The starting design is a 79-residue, three-helix minibinder modelled against a serine hydrolase FSH domain-containing protein from Candidatus Kaiserbacteria.

Target: MFNMSKPQIIHIHGGDSFETDKQFYEFLKEREYDPYLPEVQKWKNWIKESVVDTYDYIAPQMPNALNADYNAWVIWFEKLFPYLRDNLTLIGYSLGGGFLLRYLSENKLPVTVSNVHLVAPVVDEKDCEGVGDFKINLNTWSGFKTEPVSLHIWQSVDDPLVPTHHSERFIEKYPKAILHRFTDRGHFFQPEFPELLEELQNPK

Starting design: MYDYKYDDYESMELKAKLKKIRRKLKKALKEGKEVPKETIDEYEKLADELEEIYKKRGLPKMIKFTREALEKYRKKFGL

The two are predicted to dock like this:
Amino acid sequence: MFNMSKPQIIHIHGGDSFETDKQFYEFLKEREYDPYLPEVQKWKNWIKESVVDTYDYIAPQMPNALNADYNAWVIWFEKLFPYLRDNLTLIGYSLGGGFLLRYLSENKLPVTVSNVHLVAPVVDEKDCEGVGDFKINLNTWSGFKTEPVSLHIWQSVDDPLVPTHHSERFIEKYPKAILHRFTDRGHFFQPEFPELLEELQNPK
Amino acid sequence: MYDYKYDDYESMELKAKLKKIRRKLKKALKEGKEVPKETIDEYEKLADELEEIYKKRGLPKMIKFTREALEKYRKKFGL
């Protein structure tokens, strides 16, 4: 066979989304900013380097992550489509998890999706700020239009930003989800993520 | 030797915990509810921990917003 292409991971980062400019301005006023602060290394970069020989790792910079617009993220995400191959792996972090939940519920991808990993995903605005339209309606949710072979949800009981009931309420609607529950990972700011790496290198 | 990997992780988790408390305080104020003194005390404790990290990094001024929020909510709740 002449095609030696590696399988692909698409990683959708987090962000914040606001319903009004007033909410956005309040968020900016409360946000600490030091222009000289070194960038914080996160598990995303660690995963990318750890899989460099086995995956094509694609992490698009989504538009306006500090005040995200769902439709703008759809437009940008769909620009990836000509480059996608079957058996796609998707990773969504926080707001990016909410993006993937909504997108896969409402849209068909042009390729098959093997594994989806949602890390501390939001599902709606209940007890959670900055969600905007990156949400699904669990009362009327009827499943995925693009259903993955497997869906993994990574959650920590001590997450101060996304309450555990988000993932728990979703799992009630989609019991096929594979839950990975921690007690001490907070909002997953840790610099390394060996458990996720193991699942990526040994997909089931 | 400075191991910024662990300092950065610890500071980010502290900031997330502080944000959760500020959200709780903001909600209580909007609803006209009281808060236990323990909630403000927990905020101050976490702020102290975060300030020590910033001092070790040579960035003591980064605590400014966190401290100003503490003073704001102490006044608003009479604590």

Helix 1 lies across target loops, touching V40, F189, P160, L161 and E129. Helices 2 and 3 meet an acidic stretch containing the target's E30, E32 and D34. All structures and changes in binding here are predictions rather than measurements. Each step swaps binder residues in the incumbent, the best design so far.

## Step 1: E13D, Y54N

Are E13D and Y54N together harmful or helpful? Harmful, the prediction says. In helix 1, E13 rests against the target's F189, while helix 2's Y54 hydrogen-bonds to the target's E32. The variant cannot be placed reliably. Both replacements are shorter and may fall out of reach, but their effects cannot be separated.

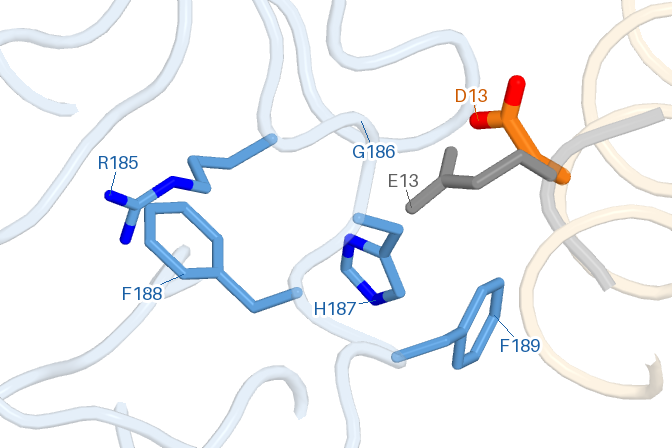
E13D near target F189 and H187, with the old side chain gray, the new one orange and target residues blue. Throughout, dashed lines are the polar contacts of just the one model drawn; the discussion ignores those that don't recur across predictions.

## Step 2: R23F

Is predicted binding better after R23F? Not better; about the same. This helix 1 position goes from touching the target's C128 and E129 to touching D127 and E129. The binder shifts, and its K26 and K27 gain salt bridges to E129 and D127, while its K5 loses one to E192. These changes may cancel. The incumbent stays.

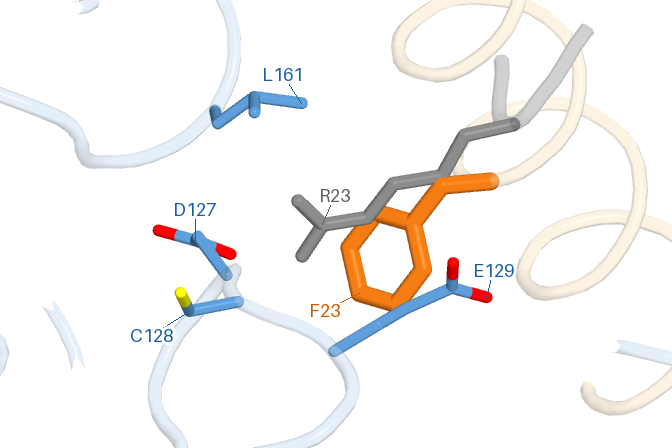
R23F beside target D127, C128 and E129.

## Step 3: K5H, Y9L

What is the net effect of K5H with Y9L? A computed loss in binding. K5, in the N-terminal loop, touches the target's P191 and pairs with E192, and helix 1's Y9 lies against F189 and Q190. Giving up both a dependable charge and a broad ring may explain why the variant has no trustworthy placement.

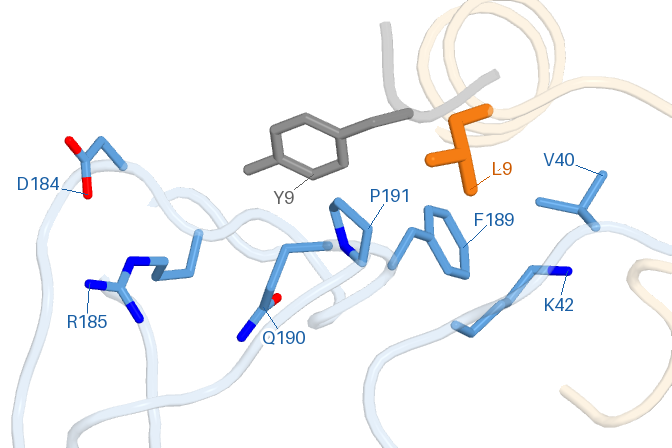
Y9L near target F189 and Q190.

## Step 4: Y2E, R23F, L59K

Would I regret ordering Y2E, R23F and L59K together? No, predicted binding improves, and this becomes the incumbent. Position 2 makes no lasting contact either way, and F23 again meets the target's D127 and E129. In the loop before helix 3, L59 only grazes the target's D34 and L37, whereas K59 forms a salt bridge with D34. The binder's E13 also gains a hydrogen bond to the H187 backbone, and its K19 pairs with D16.

Lysine suits an acidic neighbour, and R23F alone changed little, but no variant isolates L59K.

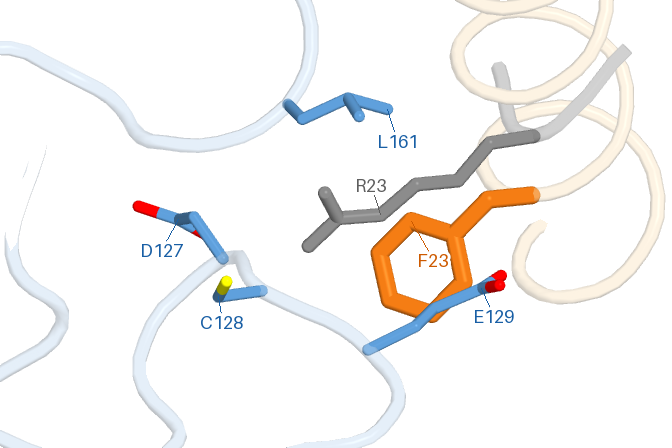
R23F with target D127, E129 and L161.

## Step 5: F23K

Does F23K leave binding unchanged? No, modelled binding goes down, so F23 stays. Lysine keeps contact with the target's E129 but loses D127, and the binder's K19 loses its salt bridge to D16. Since arginine and phenylalanine performed alike earlier, a flat side-chain end may matter more here than positive charge.

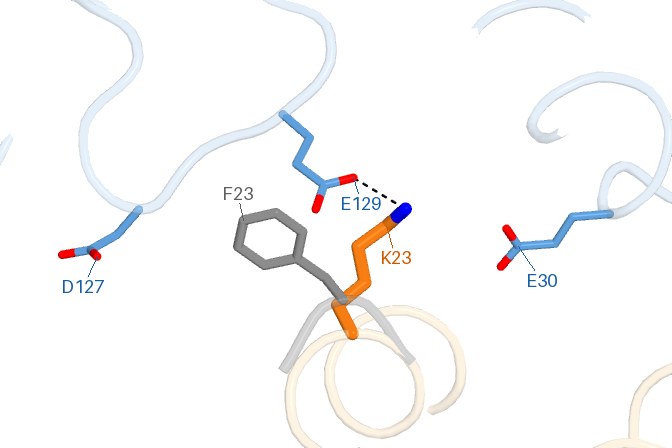
F23K near target D127 and E129.

## Step 6: K5M, M62N

Does combining K5M and M62N help or harm? It is predicted to harm. The incumbent's K5 touches the target's P191, and M62, in helix 3, touches D34. One swap removes a charge and the other shortens a flexible, nonpolar side chain. The variant's position is too uncertain for contacts to show which matters.

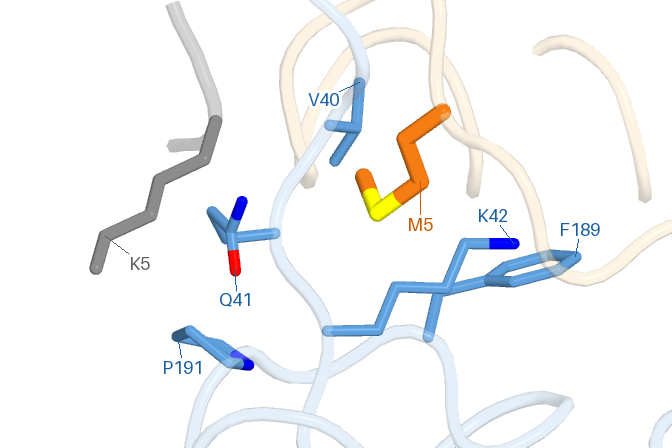
K5M near target P191 and F189, with the variant laid onto the earlier design's pose.

## Step 7: K15H, A16E, K19R

Is binding better after K15H, A16E and K19R? No, it is expected to be worse, and no reliable pose emerges. Along helix 1, K15 brushes the target's E32, A16 nestles against P160 and L161, and K19 pairs with D16. Glutamate could crowd the nonpolar spot that alanine fills, though any of the swaps might contribute.

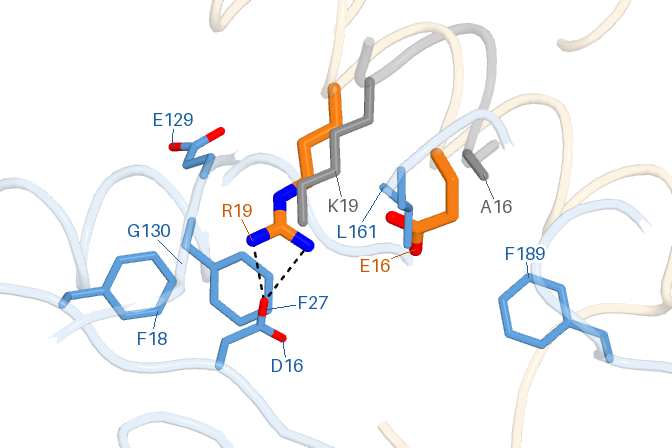
K19R and A16E near target D16, L161 and F189.

## Step 8: F65W

What does F65W do to binding overall? It brings a large predicted gain and becomes the incumbent. In helix 3, F65 rests on the target's E30; W65 instead lies against E32 and hydrogen-bonds to it through the binder's backbone.

Helix 1 adjusts too. A16 trades the target's P160 for F189, K19 reaches L161, and K20 hydrogen-bonds to the D127 backbone. The larger ring may therefore help by reseating the whole binder.

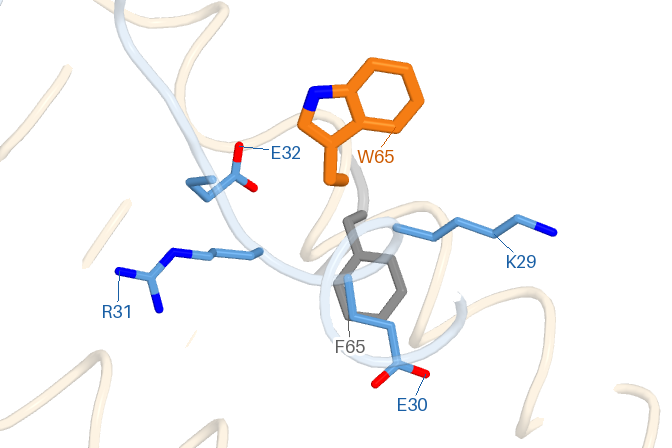
F65W beside target E30 and E32.

## Step 9: M12V, F23N

Would I regret ordering M12V with F23N? Probably; computed binding gets far worse. In helix 1, M12 spans the target's V40 and F189, while F23 now covers C128 and E129. Valine and asparagine are both smaller and less suited to helices, which may be why the variant finds no convincing placement.

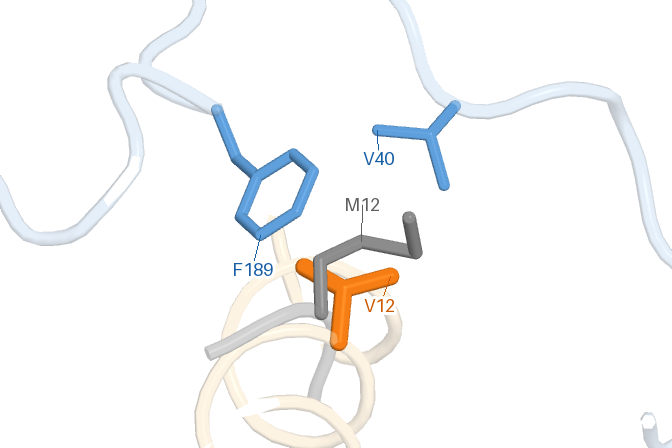
M12V near target V40 and F189.

## Step 10: T66N

Is binding unchanged by T66N? No, predicted binding falls sharply. T66, in helix 3, hydrogen-bonds to the target's E32 through both backbone and side chain, whereas N66 holds no lasting contact. Neighbouring W65 slips from E32 to K29 and E30, and A16 loses the target's F189.

This undoes part of the arrangement from step 8. Asparagine is polar too, so threonine's precise geometry seems to count.

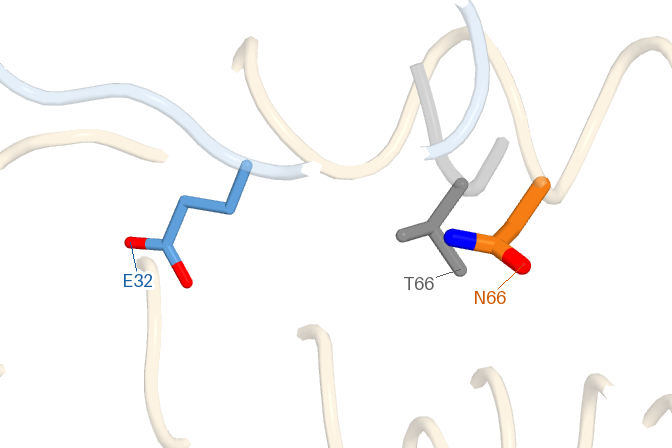
T66N beside target E32.

## Step 11: M12Q

Is M12Q harmful or helpful? Harmful, according to the model. Glutamine keeps contact with the target's F189 but loses V40. It is about as long as methionine, but its polar amide is probably a poorer match for these nonpolar neighbours.

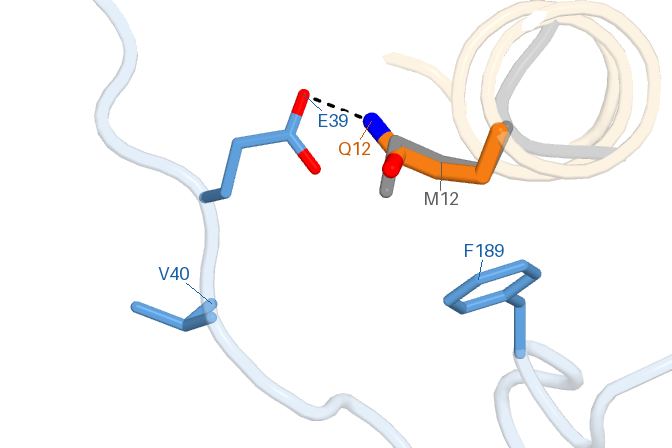
M12Q near target V40 and F189.

## Step 12: I63L, K64R, Y73H

Do I63L, K64R and Y73H together improve binding? No, the prediction is much worse. All sit in helix 3. L63 touches the target's E32 more fully than isoleucine does, and position 64 only skims it either way. Y73 lies against the target's E30 and hydrogen-bonds to it, but the shorter H73 does neither.

Although W65 picks up E30, the binder's K72 loses its salt bridge there, M62 leaves D34 and F23 leaves C128. Losing tyrosine's reach is a plausible cause, though it is not tested alone.

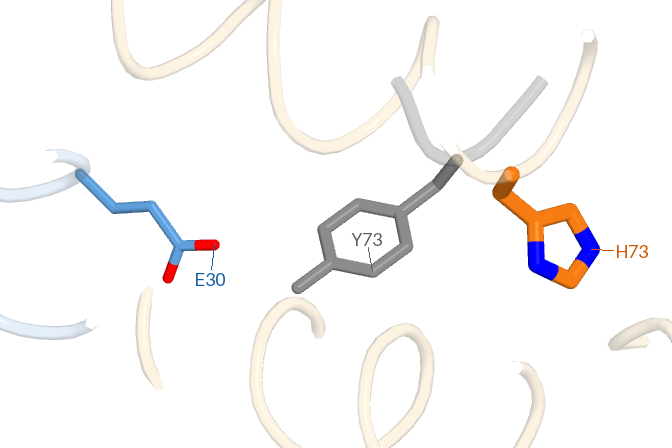
Y73H beside target E30.

## Step 13: Y9V, R22I

What is the net effect of Y9V plus R22I? A predicted loss. In helix 1, V9 keeps the target's Q190 but gives up tyrosine's contact with F189. R22 forms a salt bridge with the target's E30, which uncharged I22 hardly reaches. The binder's M12 also loses V40. Either the lost ring or the lost charge could be responsible.

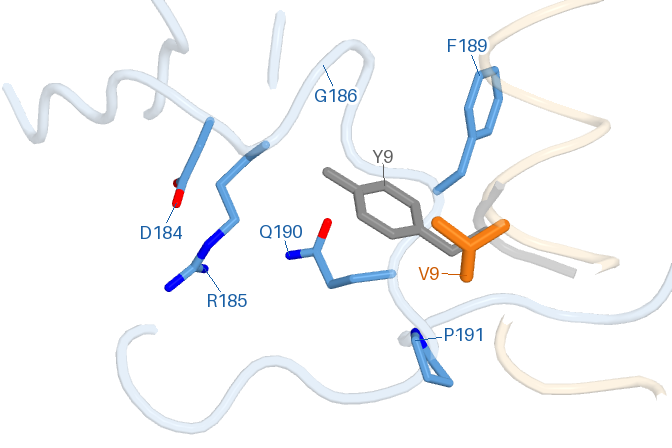
Y9V near target F189 and Q190.

## Step 14: E2Q, M12S

Are E2Q and M12S a pair I'd regret ordering? No, modelled binding improves, giving a new incumbent. E2 has no stable partner, but Q2 settles against the target's G15, R31 and L66 and hydrogen-bonds to its A65 backbone. The binder's M1 joins in, touching L161 and H187 and making a backbone hydrogen bond with G15.

S12 keeps the target's F189 but loses V40, as Q12 did. Removing a negative charge may let the N-terminus dock, and a smaller residue 12 may make room; the swaps are only tested together.

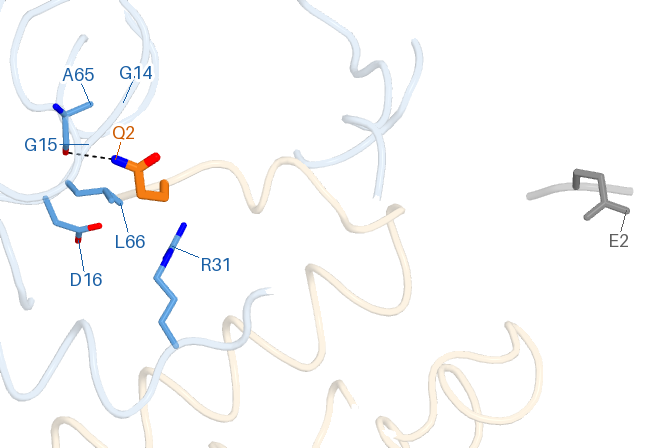
E2Q near target G15, R31, A65 and L66, with the old binder laid onto the new pose.

## Step 15: K64R, W65S

Do K64R and W65S leave binding unchanged? Yes, predicted binding is about the same, and the incumbent stays. Both helix 3 positions keep their backbone hydrogen bonds to the target's E32. S65 also touches E30 and adds hydrogen bonds to E32 and the K29 backbone. The binder's Q2 gains a backbone bond with G15, while its K20 loses the bond to D127.

Serine's polar contacts may compensate for the missing ring, so tryptophan appears dispensable in this setting.

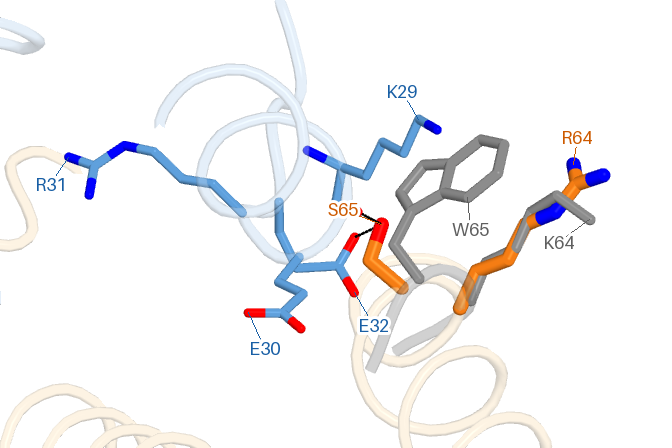
W65S and K64R beside target K29, E30 and E32.

## What the target wants

The best design comes from step 14 and carries Y2Q, M12S, R23F, L59K and F65W. Its modelled interface is confident, and its predicted binding is far better than the starting design's.

Final design: MQDYKYDDYESSELKAKLKKIRFKLKKALKEGKEVPKETIDEYEKLADELEEIYKKRGKPKMIKWTREALEKYRKKFGL

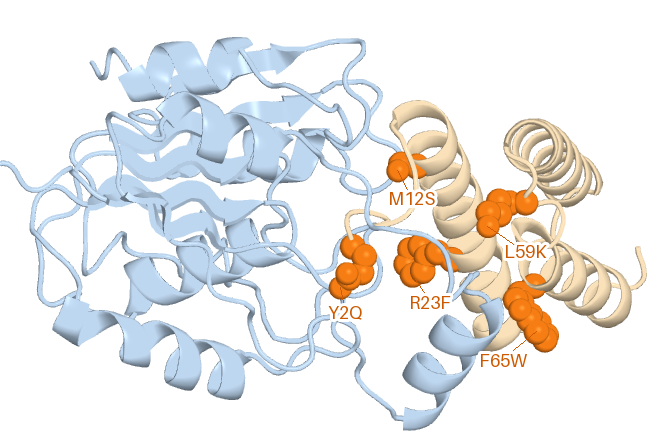
The whole final complex, with the target pale blue, the binder pale orange and side chains that differ from the start as orange spheres.

The predictions favor a binder that holds the target's E32 with backbone hydrogen bonds from positions 64 to 66 and with threonine's hydroxyl at 66. At 65, tryptophan beats phenylalanine, while serine alongside R64 does about as well. The surrounding acids suit positive or hydrogen-bonding partners: binder R22, K72 and Y73 at E30, K59 at D34, and K19 at D16.

Along helix 1, the favored designs keep Y9 and E13 against the target's F189, small A16 beside L161, and phenylalanine at 23 near E129. They also favor Q2 paired with S12, which brings the N-terminus to the target's G15 and H187.

The clearest swaps to avoid are T66N, F23K and M12Q, each predicted to weaken binding on its own. Shrinking residues 9, 13 or 73, enlarging 16, or removing the charge at 5 or 22 also looks risky, though that evidence comes only from combined swaps.